The target is a limonene-1,2-epoxide hydrolase domain-containing protein from Actinomycetota.

Target sequence: MSSPVDVVRHFCALMEQRDAEALRPLLAEGAVYQNVGMPAFTGPDAIVENMAAQFAMFPDAYAFEIVNLASDGSVVLTERLDYIQAPDGSKPAIPVMGTFVVDDEGRITRWTDYFDLNLIMKLMQGEDISALVPATA

Starting antibody Fv, with each chain numbered sequentially: VH: EVQLVQSGAEVKKPGESLKISCKGSGYTFTKSAIGWVRQMPGKGLEWMGLIYPKNGDTEYSPSFQGQVTISADKSITTAYLQWSSLKASDTAMYYCARRPPGFSGAYDSWGQGTLVTVSS VL: DIVMTQTPLSSPVTLGQPASISCRSSQSLKSFLGDDILSWLQQRPGQPPRLLIYEASKRLSGVPDRFSGSGAGTDFTLKISRVEAEDVGVYYCMQGLAFPNTFGGGTKVEIK

Predicted structure:
Amino acid sequence: MSSPVDVVRHFCALMEQRDAEALRPLLAEGAVYQNVGMPAFTGPDAIVENMAAQFAMFPDAYAFEIVNLASDGSVVLTERLDYIQAPDGSKPAIPVMGTFVVDDEGRITRWTDYFDLNLIMKLMQGEDISALVPATA
Amino acid sequence: EVQLVQSGAEVKKPGESLKISCKGSGYTFTKSAIGWVRQMPGKGLEWMGLIYPKNGDTEYSPSFQGQVTISADKSITTAYLQWSSLKASDTAMYYCARRPPGFSGAYDSWGQGTLVTVSS
Amino acid sequence: DIVMTQTPLSSPVTLGQPASISCRSSQSLKSFLGDDILSWLQQRPGQPPRLLIYEASKRLSGVPDRFSGSGAGTDFTLKISRVEAEDVGVYYCMQGLAFPNTFGGGTKVEIK
Repeated sequence: MSSPVDVVRHFCALMEQRDAEALRPLLAEGAVYQNVGMPAFTGPDAIVENMAAQFAMFPDAYAFEIVNLASDGSVVLTERLDYIQAPDGSKPAIPVMGTFVVDDEGRITRWTDYFDLNLIMKLMQGEDISALVPATA
Repeated sequence: EVQLVQSGAEVKKPGESLKISCKGSGYTFTKSAIGWVRQMPGKGLEWMGLIYPKNGDTEYSPSFQGQVTISADKSITTAYLQWSSLKASDTAMYYCARRPPGFSGAYDSWGQGTLVTVSS
Repeated sequence: DIVMTQTPLSSPVTLGQPASISCRSSQSLKSFLGDDILSWLQQRPGQPPRLLIYEASKRLSGVPDRFSGSGAGTDFTLKISRVEAEDVGVYYCMQGLAFPNTFGGGTKVEIK
């Protein structure tokens, strides 16, 4: 079985394919996905449906770049730069802290992301957020 | 005031090329996308695709992929729709429309339309 | 592709009376932020389309308040509280959530 770190690295790498069904094998039956401040999605069906909507919203870019990762047993903590497409067609990165719990079957049981929603809202209103986020280069 | 002004009506023969234009004004051209919509005579609206003028990236409806080319010249705030070889079935009204910043997904300003007639 | 189904195809209405147009999508139009990415367009005879309503219920500036949108998820309604002669035309719903963006088949509003 792949380690929790290997599972999380694989899950994040799959985001660039923007194929929500490709995520399903890595999700436990009772998996919970939540962006803090928003309602949770429970189970692979709900999570896959939500991810498909996100990929549709950002049609040319969606990627999770892991900057730093640490683990403690089944728990994996990530610092990421998540790339999305802005309304002007640019592909800015949003800093995200994400936590995962991986079961003994190698499946994610919890996925919780922490980020500043105001940055997303500013970006989508056409604001330049480059001064408000870590440099991507 | 946001305005989209399209080039004039065209009468063409099958096999001819055509490039029609959509000039935007009253907003920052590179902060919005421009979509193209076809309306065949007596029919509804069909989304053809769009362009992001800032970087030139395009999205095409599968029905129009490879059938037309969408482009833009941001120095003159103009988007284009072009055919390399027109068919009689391309006879239609063609609209450009602005997709503004934000999450609305709406097209908040529309050009007056360009009637393209292709007949032998 | 997300299929948009409009009913009725034609809505003949007595001047000053209400009209109601239904739009149904083949899948939810909710964005990841919870907004419904659904627009209503008006096309008067011989004119280009005009945006009336965005995000299901938000009226564009300059659109009369007799136009209102409601609904969520997959079921949406445009209402005209008192139809005026200038409201004659074809009304389209459109989803802007996913590419290709797709339109309903249109509803012709006419005075009987």

Every structure and binding outcome described here is a computational prediction, not a measurement.

## Candidate 1: light S31A

Light Ser31, in CDR-L1, rests against the target's Met57. What happens when S31A removes its hydroxyl?

Result: Predicted binding is essentially unchanged, and the starting design remains the current lead. Alanine only grazes Met57, so the closer contact seems to contribute little.

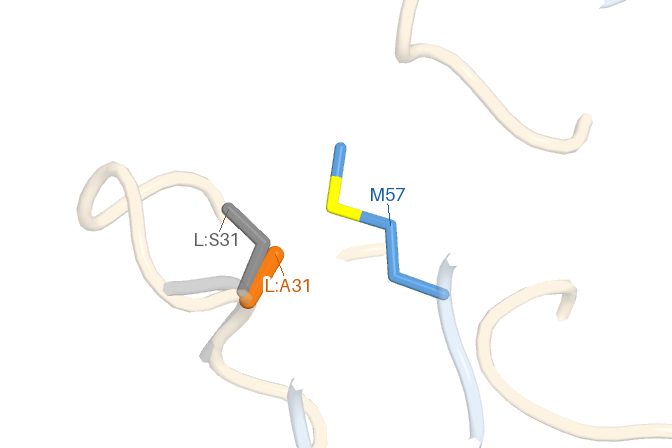
Light S31A beside target Met57, with the old side chain gray, the new one orange and target residues blue. In every panel, a dashed line is a polar contact in that particular model; the description keeps to bonds found in a majority of the models.

## Candidate 2: heavy K31N

Heavy Lys31, in CDR-H1, brushes the target's loop residues Pro87, Asp88 and Gly126. How does K31N, with its shorter, neutral side chain, compare?

Result: It ranks far lower and is set aside. The model cannot place the antibody reliably, though one possible cause is lost attraction to the acidic Asp88.

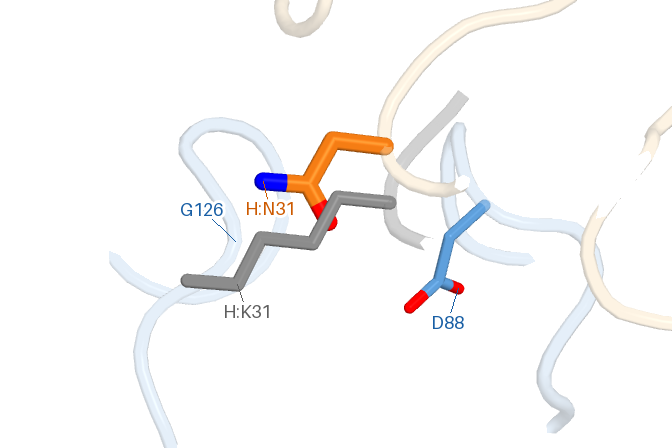
Heavy K31N with target Asp88 and Gly126.

## Candidate 3: heavy T30H and E59V

Heavy Thr30, in CDR-H1, grazes target Asp88, while heavy Glu59, in CDR-H2, sits near another negative charge, target Asp60. What do T30H and E59V do together?

Result: The pair is predicted to be neutral and is not kept. Each new residue lightly contacts its neighboring aspartate, and heavy Lys31 gains a hydrogen bond to the backbone of target Gly126. Removing the charge repulsion appears insufficient, at least in this combination.

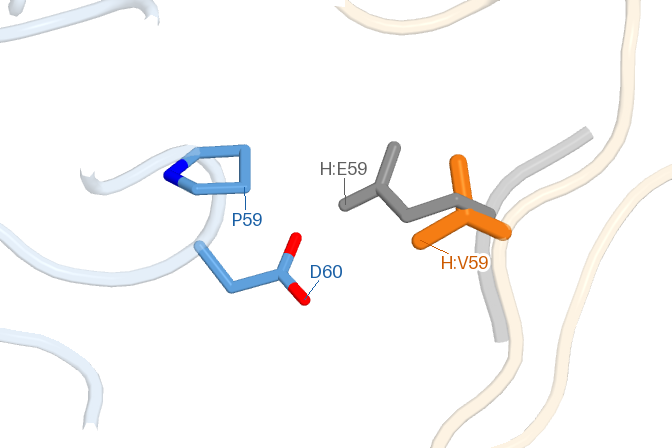
Heavy E59V with target Pro59 and Asp60.

## Candidate 4: heavy K54H

Heavy Lys54, in CDR-H2, lies against target Asp88 and forms a salt bridge with it. What is the effect of K54H?

Result: Predicted binding is reduced, so lysine stays. No dependable pose emerges, but histidine, shorter and mostly uncharged, is probably a poorer partner for aspartate.

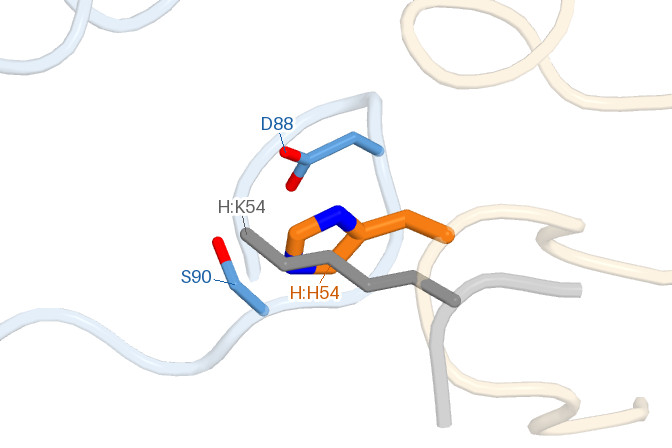
Heavy K54H with target Asp88 and Ser90.

## Candidate 5: heavy Y52S and light L97V

Heavy Tyr52, in CDR-H2, covers the target loop at Gln85, Pro87, Asp88 and Gly89. Light Leu97, in CDR-L3, just reaches Ala56 and Met57 on a target helix. What if heavy Y52S and light L97V shrink both?

Result: The candidate scores far below the current lead and is dropped, with its placement unresolved. Losing the broad aromatic surface is a plausible cause, but neither substitution is tested alone.

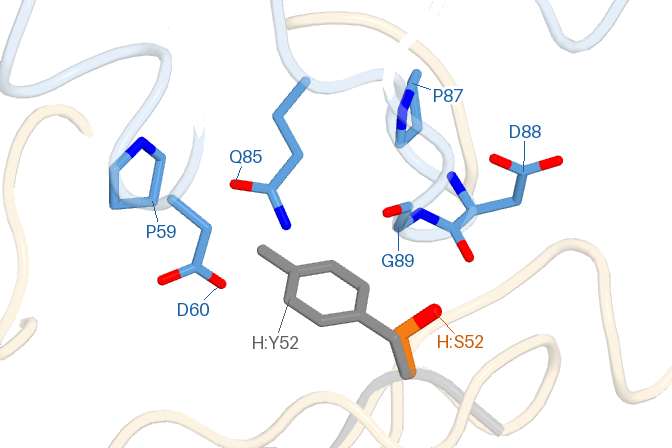
Heavy Y52S laid onto the earlier design's pose, with target Pro59, Asp60, Gln85, Pro87, Asp88 and Gly89.

## Candidate 6: light L97F

Light Leu97 makes only glancing contact with target Ala56 and Met57. How does the aromatic substitution L97F fare?

Result: It ranks higher and becomes the current lead. Phe97 settles against target Ala53 and Ala56, and heavy Phe103 picks up target Met121. The small alanines likely leave a shallow, nonpolar helix face that a ring can cover.

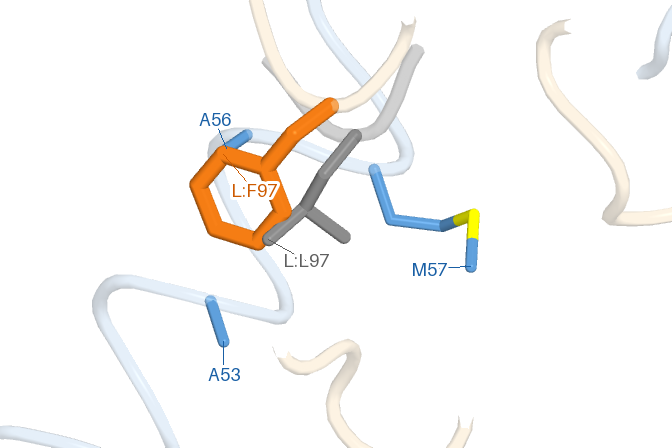
Light L97F with target Ala53, Ala56 and Met57.

## Candidate 7: heavy G102A and light F32V

Heavy Gly102, in CDR-H3, shares a backbone hydrogen bond with target Met124. Light Phe32, in CDR-L1, nestles against target Gln54, Met57 and Phe58. What follows from heavy G102A with light F32V?

Result: By the model, this candidate is less likely to bind, and it is discarded. Ala102 loses the hydrogen bond, Val32 keeps only Gln54, and heavy Phe103 lets go of target Met121 and Met124. These losses apparently outweigh new contacts from heavy Pro101 to target Gly126 and light Leu33 to target Ile120. Either substitution could be responsible.

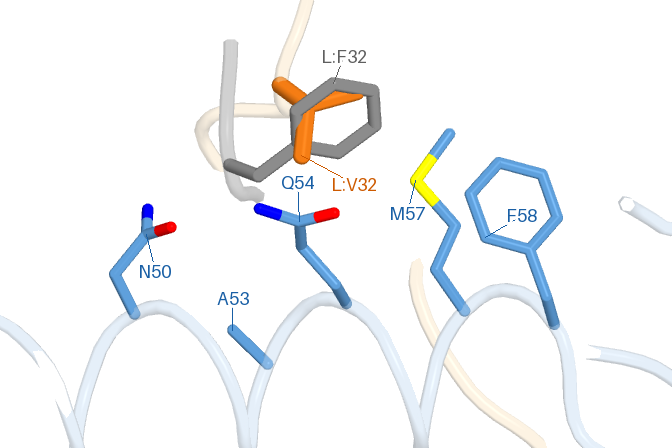
Light F32V with target Asn50, Ala53, Gln54, Met57 and Phe58.

## Candidate 8: heavy T30Y and D57Y

Heavy Thr30 skims target Asp88, and heavy Asp57, in CDR-H2, forms a salt bridge with target Lys91. What happens when T30Y and D57Y put tyrosine at both sites?

Result: Predicted binding is sharply reduced, and neither substitution is kept. There is no trustworthy pose to inspect. Tyrosine cannot form the salt bridge, but added bulk at either site could also matter.

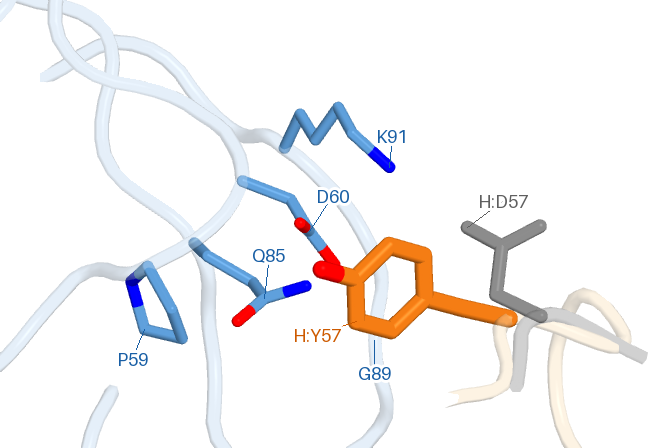
Heavy D57Y laid onto the earlier design's pose, with target Pro59, Asp60, Gln85, Gly89 and Lys91.

## Candidate 9: heavy R99Q

Heavy Arg99, in CDR-H3, has no consistent contact with the target. Does R99Q make a difference?

Result: It is predicted to be deleterious, so arginine stays. Glutamine makes no lasting contact either, but heavy Phe103 loses target Met121. Arginine may help shape the CDR-H3 loop.

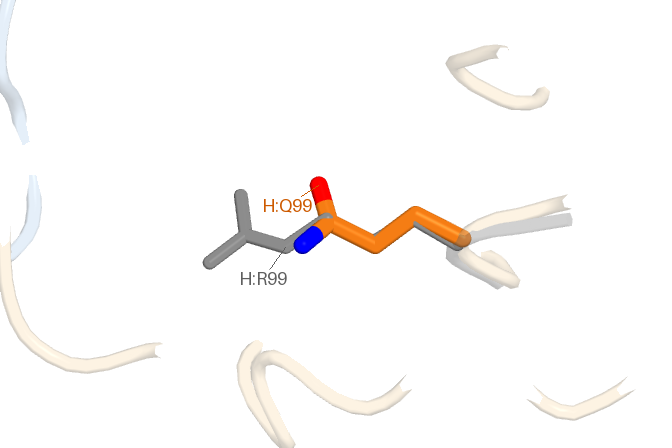
Heavy R99Q, with no target residue close enough to draw.

## Candidate 10: heavy T30Y and G102A

Heavy Thr30 lightly touches target Asp88, while the backbone of heavy Gly102 hydrogen-bonds to target Met124. How do T30Y and G102A behave as a pair?

Result: They rank far lower and are rejected, with no reliable pose. A methyl group might disturb a backbone shape that glycine allows, but its effect cannot be separated from the tyrosine's.

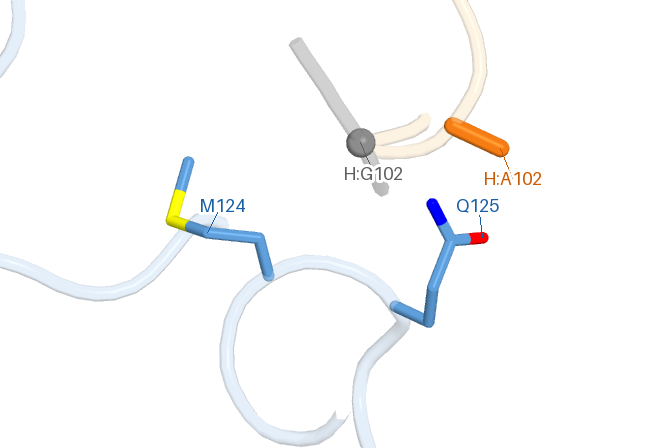
Heavy G102A laid onto the earlier design's pose, with target Met124 and Gln125.

## Candidate 11: heavy A33S

Heavy Ala33, in CDR-H1, just reaches target Pro87. What does adding a hydroxyl through A33S do?

Result: The candidate ranks about level, and the current lead stands. Serine touches Pro87 just as faintly, suggesting that either small residue fits.

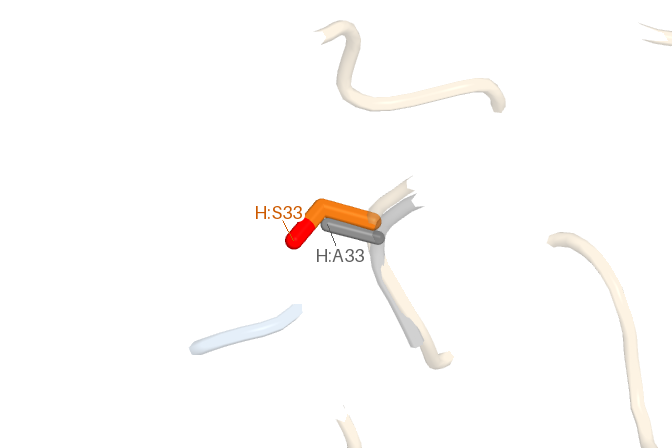
Heavy A33S, with no target residue near enough to show.

## Candidate 12: light L33I and F97M

In the current lead, light Leu33 in CDR-L1 leans on target Met38, and light Phe97 covers target Ala53 and Ala56. How do the hydrophobic exchanges L33I and F97M compare?

Result: Predicted binding is about the same, and neither is adopted. Ile33 brushes target Met38, Leu117 and Met121, while Met97 holds on to Ala53. Both sites seem to tolerate some variety in nonpolar shape.

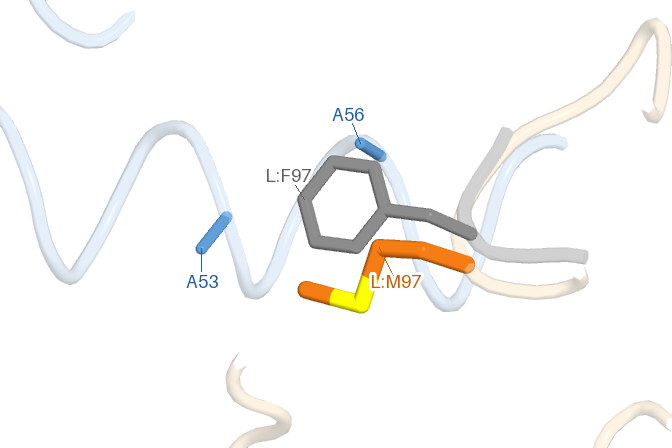
Light F97M with target Ala53 and Ala56.

## Candidate 13: light F97P

Light Phe97 lies across target Ala53 and Ala56. What if F97P replaces it with compact, rigid proline?

Result: This scores below the current lead, so phenylalanine stays. A backbone hydrogen bond to target Met57 appears, but it evidently fails to offset the lost alanine contacts or a possible change in loop shape.

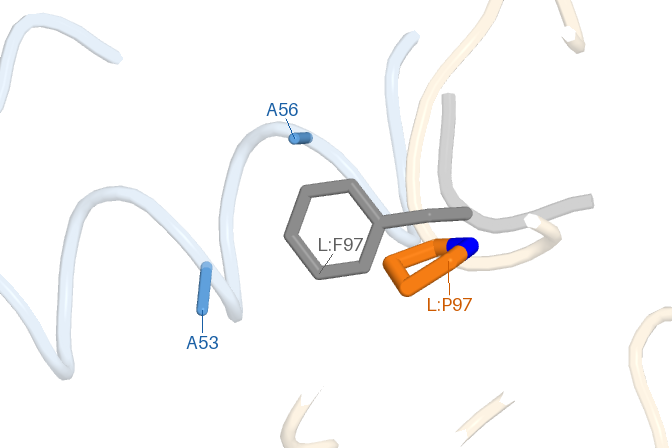
Light F97P with target Ala53 and Ala56.

## Candidate 14: heavy E59K

Heavy Glu59 still sits close to target Asp60. What does reversing its charge with E59K do?

Result: Predicted binding is improved, and this becomes the current lead, with light L97F retained. Lys59 lies against Asp60 and forms a salt bridge. Since the pair containing E59V is neutral, the gain probably depends on creating an attraction as well as removing a repulsion.

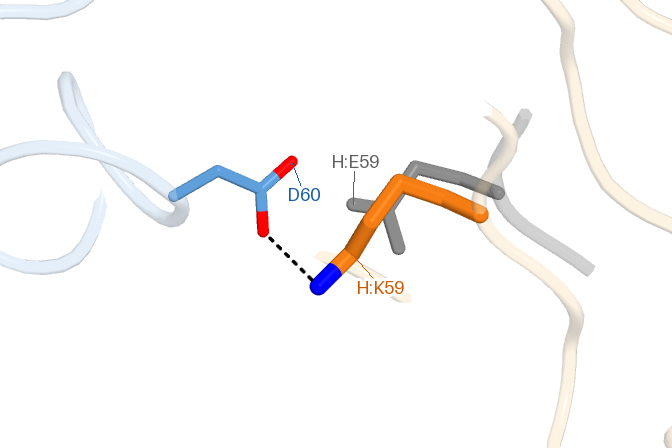
Heavy E59K with target Asp60.

## Candidate 15: heavy R99Q and light F99V

Heavy Arg99 has no regular target partner, whereas light Phe99, in CDR-L3, rests on target Pro59. What comes of combining heavy R99Q with light F99V?

Result: The model finds this candidate much less likely to bind, and it is dropped. Neither new residue keeps a steady hold on the target, though light Ser31 gains contact with target Met57. R99Q is deleterious alone and probably contributes, while the share due to F99V is unclear.

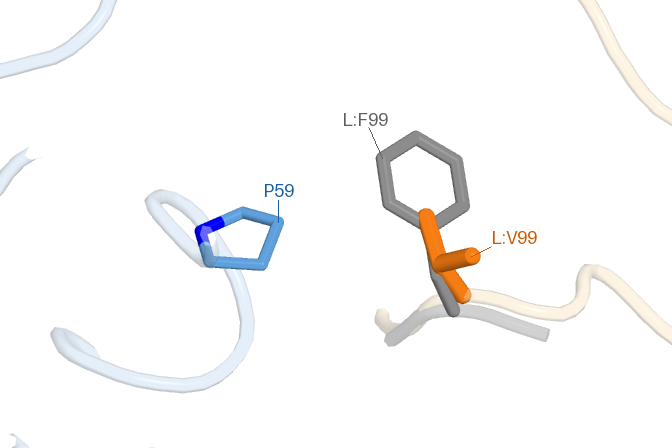
Light F99V with target Pro59.

## Candidate 16: heavy F103L and light F99V

Heavy Phe103, in CDR-H3, contacts target Met57, Met121 and Met124, and light Phe99 sits against target Pro59. What happens when heavy F103L and light F99V replace both rings with smaller aliphatic groups?

Result: The pair is predicted to be beneficial and joins the current lead. Leu103 has no persistent target contact, and Val99 only skims target Ala56 and Pro59. New packing appears elsewhere: heavy Pro101 with target Gly126, light Phe32 with target Ile120, and light Leu33 with target Leu117. Less bulk may let the neighboring loops settle closer, though neither substitution can be credited alone.

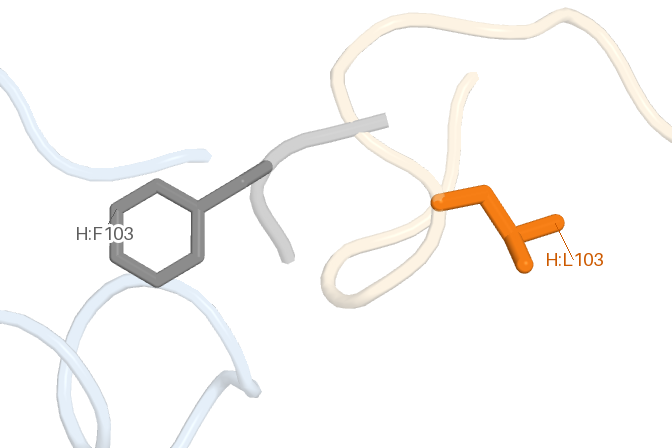
Heavy F103L, with the old binder laid onto the new pose and no target residue close enough to draw.

## What this target wants from a binder

The best design is candidate 16, carrying heavy E59K and F103L with light L97F and F99V. It ranks far higher than the start, and its predicted interface is moderately confident.

Final sequence: VH: EVQLVQSGAEVKKPGESLKISCKGSGYTFTKSAIGWVRQMPGKGLEWMGLIYPKNGDTKYSPSFQGQVTISADKSITTAYLQWSSLKASDTAMYYCARRPPGLSGAYDSWGQGTLVTVSS VL: DIVMTQTPLSSPVTLGQPASISCRSSQSLKSFLGDDILSWLQQRPGQPPRLLIYEASKRLSGVPDRFSGSGAGTDFTLKISRVEAEDVGVYYCMQGFAVPNTFGGGTKVEIK

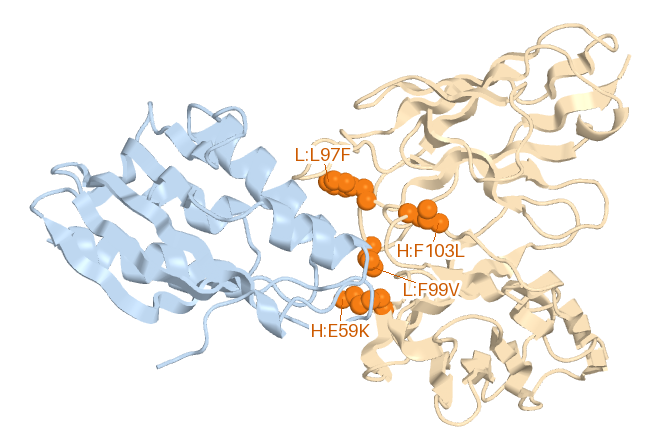
The final complex, with the target pale blue, the binder pale orange and side chains that differ from the start as orange spheres.

Against the target's loops, the predictions favor complementary charges: heavy Lys54 for Asp88, heavy Asp57 for Lys91 and heavy Lys59 for Asp60. The ring of heavy Tyr52 covers the loop around target Pro87, and heavy Asn55 hydrogen-bonds to the backbone of target Gly89. In CDR-H3, heavy Pro101 meets target Pro87, Gln125 and Gly126, while heavy Gly102 keeps its backbone bond to target Met124.

Against the helices, they favor sizable hydrophobic side chains. Light Phe97 covers target Ala53, Ala56 and Met57, while light Phe32 and Leu33 together engage target Gln54, Leu117, Ile120 and the loop residue Met38. Smaller aliphatic residues are favored as a pair at heavy 103 and light 99.

The predictions argue against proline at light 97 and against giving up heavy Lys31, Lys54 or Arg99, even where direct contact is sparse. They also disfavor replacing heavy Tyr52, Asp57, Gly102 or light Phe32, or putting tyrosine at heavy 30, although that evidence comes only from paired substitutions.